# Mutations in a nanobody against an Emmonsia crescens Kp4 domain protein

The target was the killer toxin Kp4 domain-containing protein from Emmonsia crescens.

Target sequence, possibly a single domain of the protein: MKLSVVLPLVFALFAASENANRNCWGDGKCQQHGCQLEVLKKKIYGKKGGLFKIWKEGTELACCGDGEERLCAYTEKDMSMTDVTGALVNLLELGCRRCGQYDGLIIKA

Starting nanobody, numbered sequentially rather than by an antibody scheme: QVQLQESGGGLVQAGGSLRLSCAASGRTSGINAMGWFRKAPGKEREFVAAIIRSSGSIYYADSVKGRFAFSRDNAKNTVYLQMNSLKPEDTAVYYCVAKASYYDRYGKRKIKLYWGQGTQVTVSS

Predicted complex (target, then binder):
Amino acid sequence: MKLSVVLPLVFALFAASENANRNCWGDGKCQQHGCQLEVLKKKIYGKKGGLFKIWKEGTELACCGDGEERLCAYTEKDMSMTDVTGALVNLLELGCRRCGQYDGLIIKA
Amino acid sequence: QVQLQESGGGLVQAGGSLRLSCAASGRTSGINAMGWFRKAPGKEREFVAAIIRSSGSIYYADSVKGRFAFSRDNAKNTVYLQMNSLKPEDTAVYYCVAKASYYDRYGKRKIKLYWGQGTQVTVSS
């Protein structure tokens, strides 16, 4: 097995899994115990609106937890309900537990 | 801009059928979903049926499932709602809706809903 073949594959996977629009980044509050992304996702899934609901840029979608445990979701662009739910699934698949962002959906503590 | 034109409404006896049509024109390439809503006097506007353009997946409200059939003709940018076994509670103005995405001059995605003018469906006892 040649080293050059392994290195290109590893770099491609690393580049595909992280970028400025798709990450689990956040401030120090994101590293503390508190409301988890999975709980926030369930709360957002409970909202009404269906396939034609549009969340305008700058919307606070939902929050869970109190005080230092608080976790909230925001939009940085117009997003449909399917855009939001898809981004939440992708954040969890990326390995995010609390904070992160995915194509316009922002989760912060 | 997207323009939606509904047709096919009218008066029908209970148990009867109607077929609604909605033709889309204008900048239709950005349309991600099309569907139908209805508004009856004294009630909130309610979802009836929709199709997701990319997957072809079709969704129905529970109240119409099994009685209404959604279809599309992509060549004509037209969707249809076949309404069978009609009941008096189906009486409403039916609106076609399209969800479309566009990118502005800064590359930021915008999402807009476009609504038709509505077509009256009246189901008599």

Every structure and every change in binding described here came from a computer prediction of the complex, and none was measured.

## p.Arg109Tyr and p.Lys112Val

The CDR3 mutant carrying p.Arg109Tyr and p.Lys112Val outperformed the starting design in silico and became the running best. Binder Arg109 had formed a salt bridge with target Asp83, but this brought its positive charge close to target Lys77. Tyrosine gave up the bridge and lay against that lysine, plausibly replacing repulsion with useful packing. Binder Lys112 had only grazed target Ile54, and valine made no lasting contact. This mutant alone could not separate the two effects.

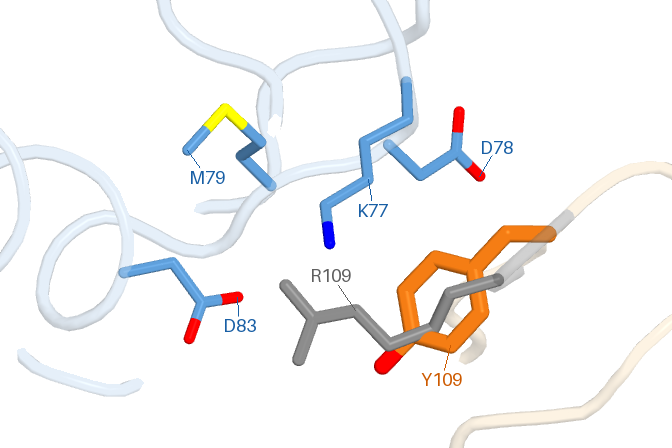
The p.Arg109Tyr site, with the old side chain in gray, the new one in orange, and target Lys77, Asp78, Met79 and Asp83 in blue. Only one of the repeated predictions is pictured each time, with dashes for its possible hydrogen bonds; the discussion ignores those that don't recur across predictions.

## p.Met34Ile

In CDR1, p.Met34Ile underperformed the running best in silico and was dropped. Methionine and isoleucine both made only glancing contact with target Phe52. Elsewhere, binder Phe47 gained packing against target Phe52, and binder Ile111 against target Ser80. Those changes looked favorable, so the contacts did not explain the result.

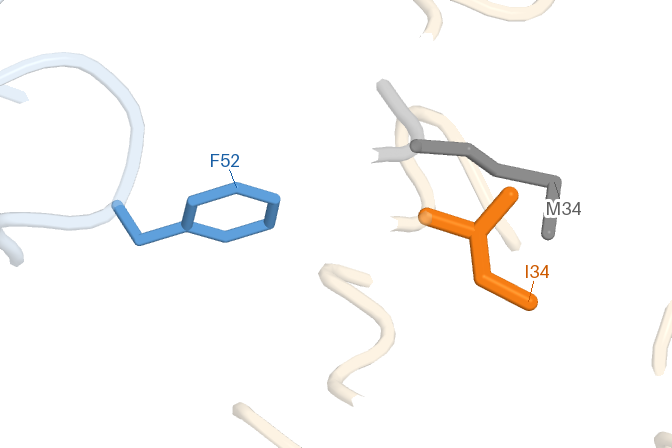
The binder's p.Met34Ile mutation beside target Phe52.

## p.Lys99Arg

With p.Lys99Arg in CDR3, the nanobody outperformed the running best in silico, and the mutation was kept. Lysine had rested against target Phe52 and Ile54. Arginine preserved that packing and added a hydrogen bond to the backbone of target Leu51, while binder Lys108 settled against target Glu57 and binder Ile111 against target Ser80. Arginine's longer reach and flat guanidinium group may have made it easier to bond to the target loop while lying along its hydrophobic side chains.

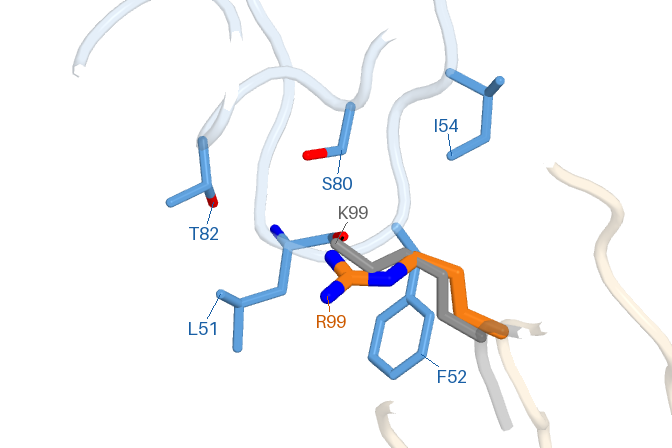
The p.Lys99Arg site with target Leu51, Phe52, Ile54, Ser80 and Thr82.

## p.Ile52Met, p.Arg99Ala and p.Leu113Ser

Combining p.Ile52Met, p.Arg99Ala and p.Leu113Ser gave a mutant that underperformed in silico by a wide margin and was discarded. It could not be placed reliably on the target, leaving only the old contacts as a guide. Binder Ile52 had touched target Leu51, while binder Arg99 and Leu113 had both covered target Phe52 and Ile54. Alanine cannot make arginine's side-chain hydrogen bond, and serine lacks leucine's hydrophobic bulk. The grip on this loop probably suffered in several places, though no single mutation could be blamed.

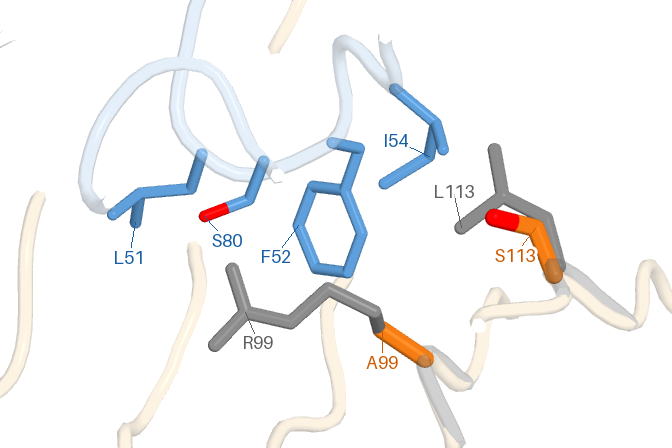
The p.Arg99Ala and p.Leu113Ser mutations overlaid on the earlier design's pose, with target Leu51, Phe52, Ile54 and Ser80.

## p.Gly30Thr

The CDR1 mutation p.Gly30Thr roughly matched the running best in silico and was not adopted. Neither residue held a contact with the target. Binder Arg99 shifted its packing from target Ile54 to Leu51, and binder Ile111 came away from target Ser80, with little apparent net effect.

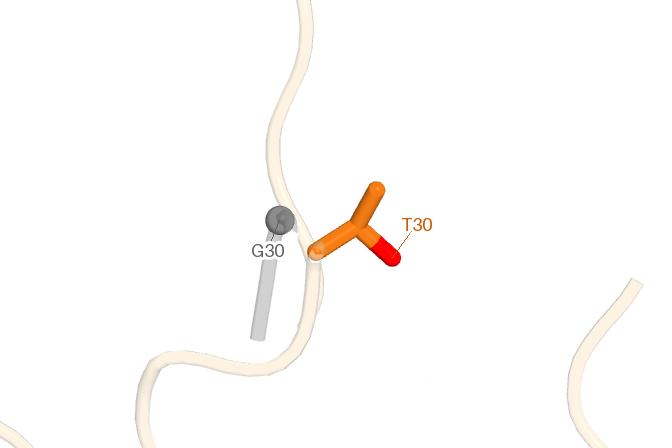
The p.Gly30Thr site, with no target residue near enough to draw.

## p.Ala33Val, p.Met34Ile and p.Lys110Arg

Together, p.Ala33Val, p.Met34Ile and p.Lys110Arg outperformed the running best in silico, and all three were carried forward. Binder Ala33 had reached only target Phe52, whereas the branched valine also met target Leu51. In CDR3, Lys110 had paired with target Glu57, and arginine formed salt bridges with both Glu57 and Asp78, as its broad charged tip allows. Binder residue 34 still only brushed target Phe52. Framework Phe47 closed onto that same ring, while packing was lost between binder Arg99 and target Ile54 and between binder Lys108 and target Glu57.

Fuller hydrophobic packing and better charge pairing were both plausible sources of the gain. Since p.Met34Ile had underperformed alone in an earlier background, it may simply have been a passenger.

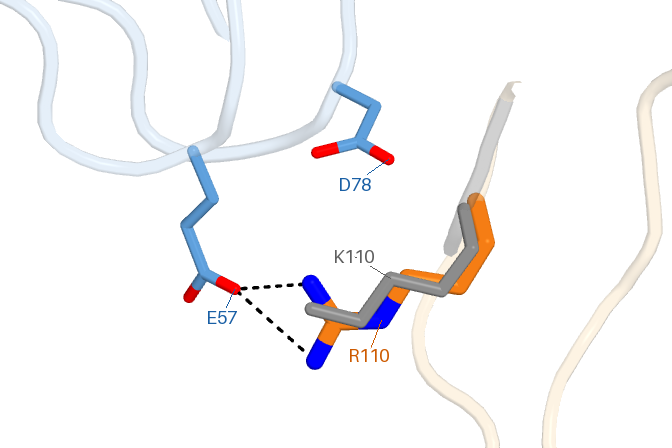
The binder's p.Lys110Arg mutation with target Glu57 and Asp78.

## p.Tyr109Arg

The reversion p.Tyr109Arg underperformed in silico, so tyrosine stayed. Arginine recovered its salt bridge with target Asp83, but it lost the packing against target Lys77 and again put a positive charge beside it. This mutant isolated binder position 109 and suggested that a neutral ring against the lysine was worth more than a salt bridge that came with repulsion.

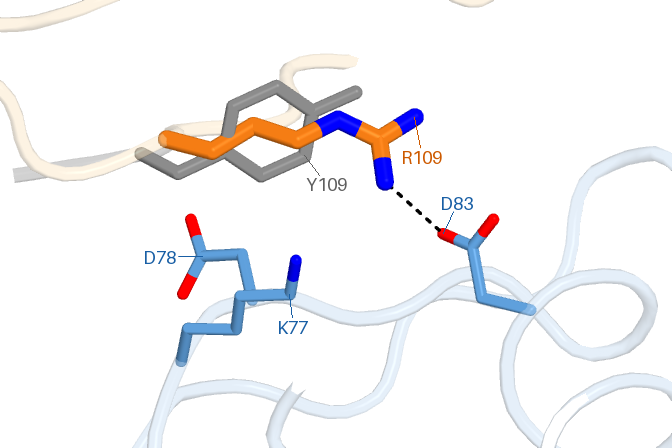
The p.Tyr109Arg site with target Lys77, Asp78 and Asp83.

## p.Gly30Ser

Introducing p.Gly30Ser made no appreciable difference in silico, and the running best kept its glycine. Serine, like threonine before it, found no stable partner on the target. This part of CDR1 appeared to accept small polar side chains without gaining anything from them.

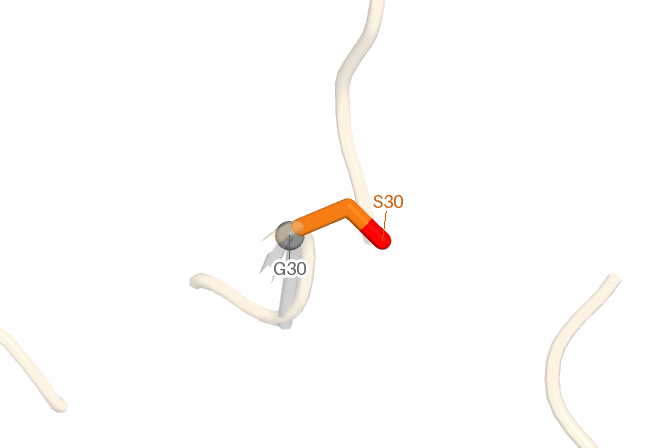
The p.Gly30Ser site, with no target residue within drawing range.

## p.Val33Leu and p.Tyr109Phe

The mutant with p.Val33Leu and p.Tyr109Phe underperformed severely in silico and was set aside. Leucine still contacted target Leu51 and Phe52, and phenylalanine still lay against target Lys77, but the nanobody moved on the target. Binder Ile52 lost its packing with target Leu51, binder Arg99 with target Ser80, and binder Leu113 with target Phe52. The longer leucine may have pushed the target loop out of a snug seat, although the missing tyrosine hydroxyl could also have mattered.

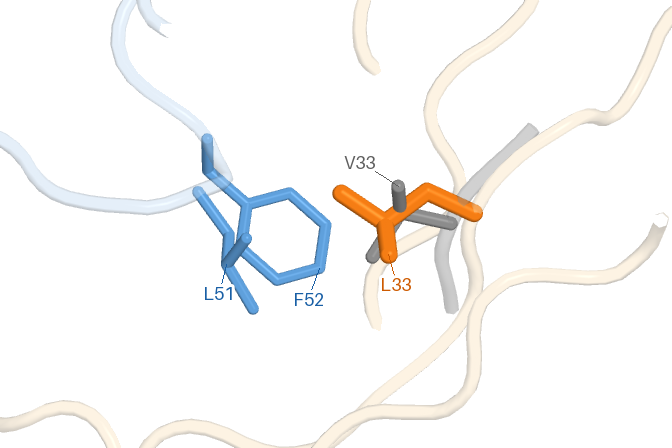
The binder's p.Val33Leu mutation with target Leu51 and Phe52.

## p.Gly35Arg

On its own, p.Gly35Arg greatly underperformed the running best in silico and was rejected. Binder Gly35 had been just within reach of target Phe52, and with arginine there the prediction gave no trustworthy arrangement of the complex. Glycine's lack of a side chain probably left room for the target's ring. A long, charged residue would crowd that hydrophobic space, which suggests how a position with almost no contact can still be critical.

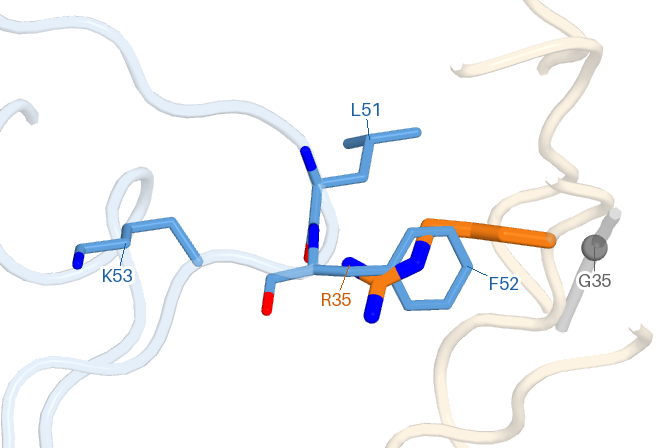
The p.Gly35Arg mutation superimposed on the earlier design's pose, with target Leu51, Phe52 and Lys53.

## p.Ala50Ile and p.Tyr59Val

The CDR2 pair p.Ala50Ile and p.Tyr59Val also underperformed heavily in silico, and neither was kept. No dependable binding mode emerged. In the running best, binder Ala50 sat against target Phe52 and binder Tyr59 against target Leu51. Isoleucine may have intruded on the phenylalanine's space, and valine may have been too short to replace the tyrosine ring, but the two possibilities could not be told apart.

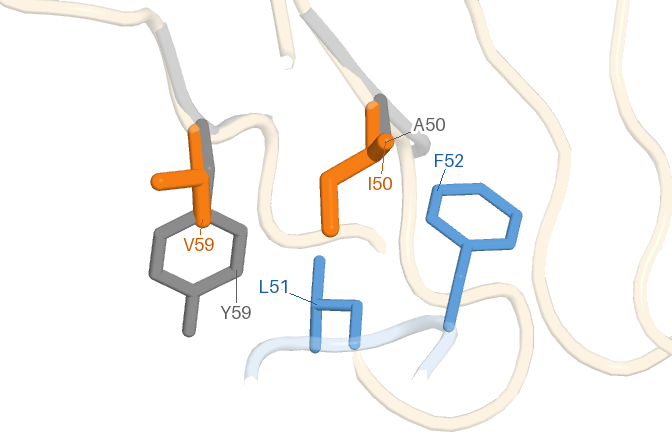
The p.Ala50Ile and p.Tyr59Val mutations mapped onto the earlier design's pose, with target Leu51 and Phe52.

## p.Ile111Val

Shortening a CDR3 side chain with p.Ile111Val produced a mutant that underperformed in silico, so isoleucine remained. Binder Ile111 had nestled among target Ile54, Asp78, Met79 and Ser80, with backbone hydrogen bonds to target Lys56 and Asp78. Valine kept most of this but lost the Ser80 contact and the bond to Lys56. Isoleucine's extra carbon seemed to help it span the two target loops and hold the neighboring backbone in place.

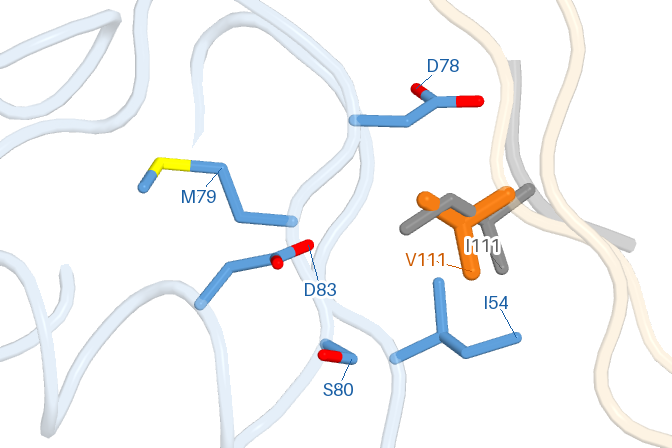
The p.Ile111Val site with target Ile54, Asp78, Met79, Ser80 and Asp83.

## p.Ser29Asp, p.Gly30Thr and p.Val112Glu

A mutant bearing p.Ser29Asp, p.Gly30Thr and p.Val112Glu came out about level with the running best in silico and did not replace it. Binder positions 29 and 30 had no persistent target contact before or after. Binder Val112 had skimmed target Ile54, whereas glutamate formed a salt bridge with target Lys56 and approached the like charge of target Asp78. Attraction and repulsion may have cancelled. Binder Arg99 also regained contact with target Ile54, without evident benefit.

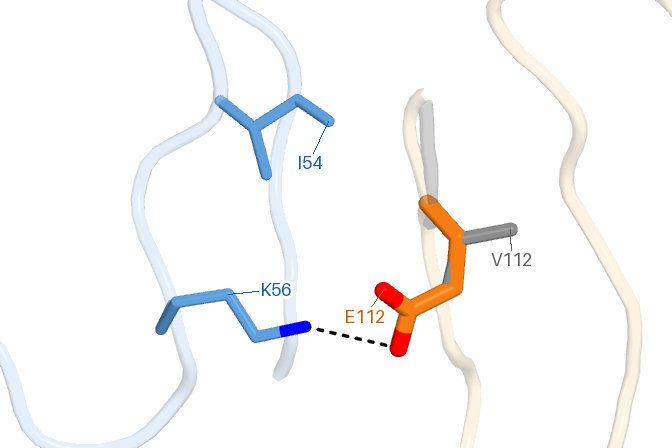
The binder's p.Val112Glu mutation with target Ile54 and Lys56.

## p.Gly35Val, p.Ala50Phe and p.Leu113Trp

With p.Gly35Val, p.Ala50Phe and p.Leu113Trp, the nanobody underperformed drastically in silico, and the running best stood. The mutant's position on the target was too uncertain to assign contacts. All three original residues had bordered target Phe52, with binder Leu113 also touching target Ile54, and every replacement was larger. Overfilling the pocket around the phenylalanine was a likely cause, though each mutation's share was unknown.

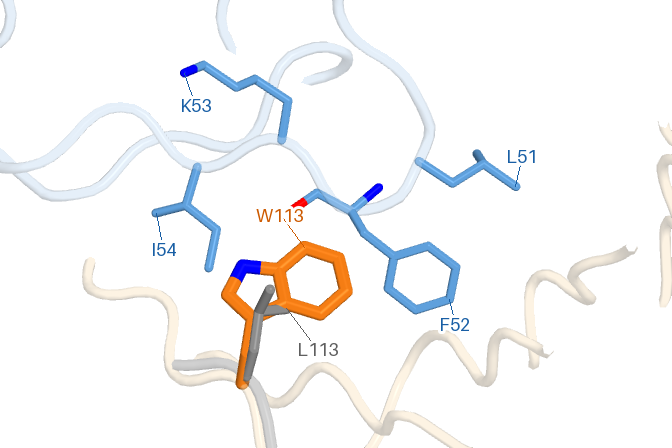
The p.Leu113Trp mutation overlaid on the earlier design's pose, with target Leu51, Phe52, Lys53 and Ile54.

## p.Arg99Lys and p.Tyr109Arg

The double reversion, p.Arg99Lys with p.Tyr109Arg, underperformed in silico and was not retained. Binder Lys99 kept the hydrogen bond to the backbone of target Leu51 and the contact with Phe52, but leaned on target Ile54 instead of Ser80. Binder Ile111 also lost target Ser80, while binder Lys108 gained packing with target Glu57. Binder Arg109 again bridged to target Asp83 close to Lys77, an arrangement that had already underperformed alone and could account for some of the decline.

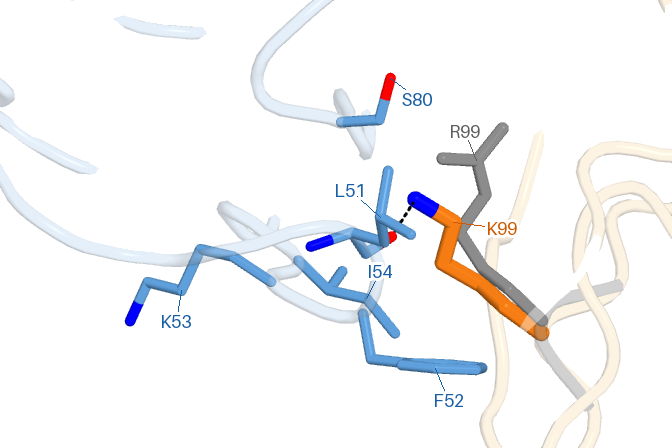
The p.Arg99Lys site with target Leu51, Phe52, Lys53, Ile54 and Ser80.

## p.Arg99Lys

By itself, p.Arg99Lys underperformed by a large margin in silico, leaving arginine in place. Lysine still lay against target Phe52 and Ser80, but it hydrogen-bonded to target Ser80 and Thr82 instead of the Leu51 backbone. Lysine had made that backbone bond in the starting design and in the double reversion, so arginine's advantage may have been in making it more consistently. The changed bonding might also explain why this mutant fell further than the double reversion; in any case, the effects did not simply add.

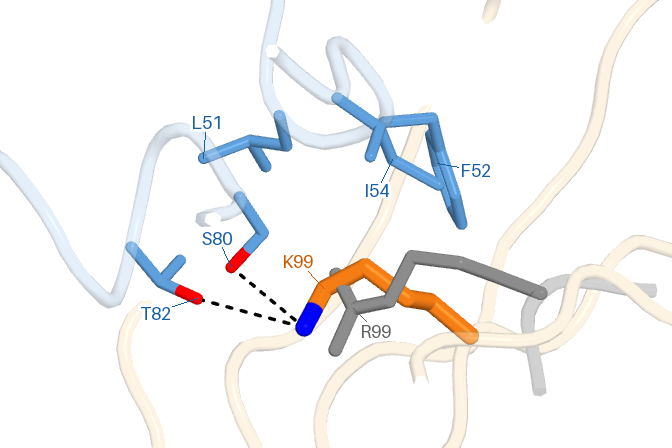
The p.Arg99Lys site with target Leu51, Phe52, Ile54, Ser80 and Thr82.

## p.Ser29Asp, p.Arg105Ser and p.Val112Glu

The combination of p.Ser29Asp, p.Arg105Ser and p.Val112Glu performed much like the running best in silico and was not taken forward. Binder positions 29 and 105 made no sustained target contact in either form. Binder Glu112 again paired with target Lys56 near the repelling Asp78, and binder Arg99 again picked up target Ile54. The repeat supported the idea that this salt bridge offered little net gain.

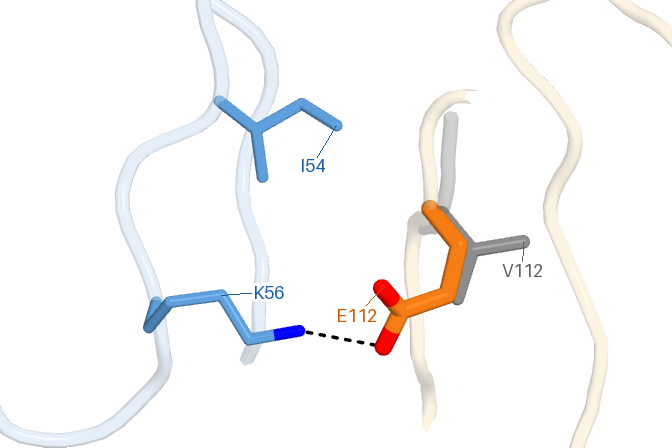
The p.Val112Glu site alongside target Ile54 and Lys56.

## p.Val33Ile, p.Gly35Ile and p.Leu113Tyr

In silico, the mutant with p.Val33Ile, p.Gly35Ile and p.Leu113Tyr underperformed sharply, and it was discarded. No credible docked structure was obtained. Binder Val33 had fitted against target Leu51 and Phe52, binder Gly35 had lain at the edge of that phenylalanine, and binder Leu113 had met target Phe52 and Ile54. Once again every replacement added bulk around the same ring, pointing to crowding without identifying one culprit.

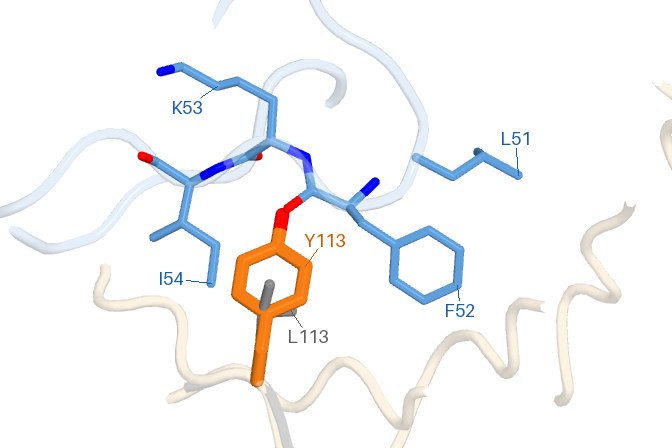
The p.Leu113Tyr mutation placed on the earlier design's pose, with target Leu51, Phe52, Lys53 and Ile54.

## p.Tyr102Phe and p.Tyr106Ser

The CDR3 mutations p.Tyr102Phe and p.Tyr106Ser left performance essentially unchanged in silico and were not kept. Neither position engaged the target consistently, before or after. Losing a hydroxyl at one and an aromatic ring at the other was presumably tolerated because this stretch of CDR3 lay outside the interface.

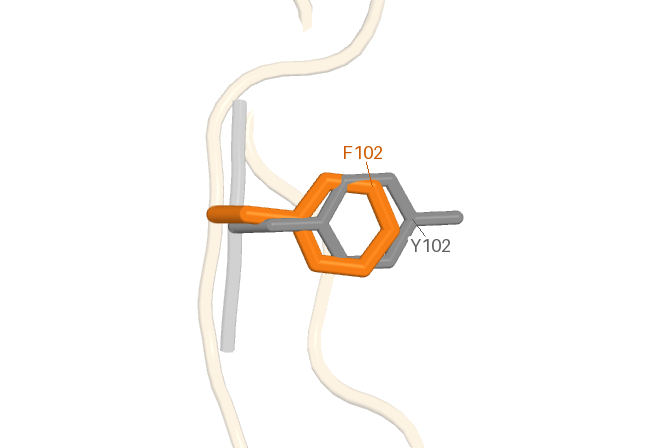
The p.Tyr102Phe site, with no target residue close enough to appear.

## The overall best design

The best design carried p.Ala33Val, p.Met34Ile, p.Lys99Arg, p.Arg109Tyr, p.Lys110Arg and p.Lys112Val. It far outperformed the starting nanobody in silico, and its interface was predicted with confidence.

Final sequence: QVQLQESGGGLVQAGGSLRLSCAASGRTSGINVIGWFRKAPGKEREFVAAIIRSSGSIYYADSVKGRFAFSRDNAKNTVYLQMNSLKPEDTAVYYCVARASYYDRYGKYRIVLYWGQGTQVTVSS

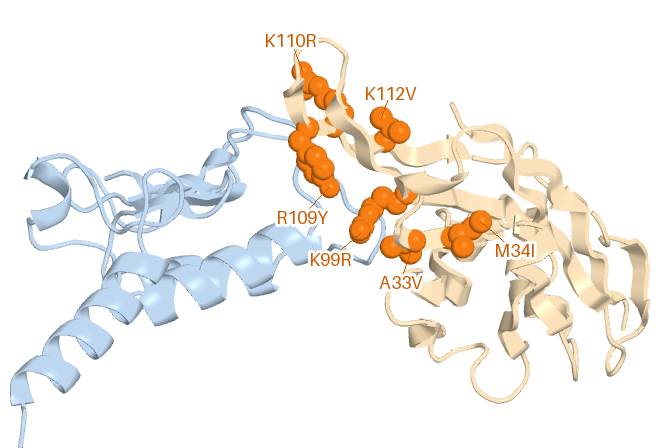
The whole final complex, with the target in pale blue, the binder in pale orange and the side chains that differ from the start as orange spheres.

## What this target wants from a binder

The predictions favored a closely fitted hydrophobic pocket for target Leu51 and Phe52. Binder Val33, Phe37, Phe47, Ala50, Val97 and Leu113 surrounded the phenylalanine, with Gly35 apparently leaving it room, while binder Val33, Ile52 and Tyr59 covered the leucine. At binder position 99, arginine was preferred to lysine, combining packing against target Phe52 with a hydrogen bond to the target Leu51 backbone.

Further along CDR3, the favored design set positive side chains, Lys108 and Arg110, against the acidic patch of target Glu57 and Asp78. Binder position 109 did better with tyrosine than arginine beside target Lys77, and position 111 did better with isoleucine than valine between the target loops. Binder positions 29, 30, 102, 105, 106 and 112 tolerated the replacements tried.

The predictions argued against adding bulk around target Phe52, most directly at binder position 35 and, from combined mutants only, at positions 50 and 113 or beyond valine at 33. They also disfavored trimming binder Arg99 and Leu113, as tested together with a change at position 52. Finally, they gave no reward for a salt bridge that placed the binder's charge next to a like charge on the target.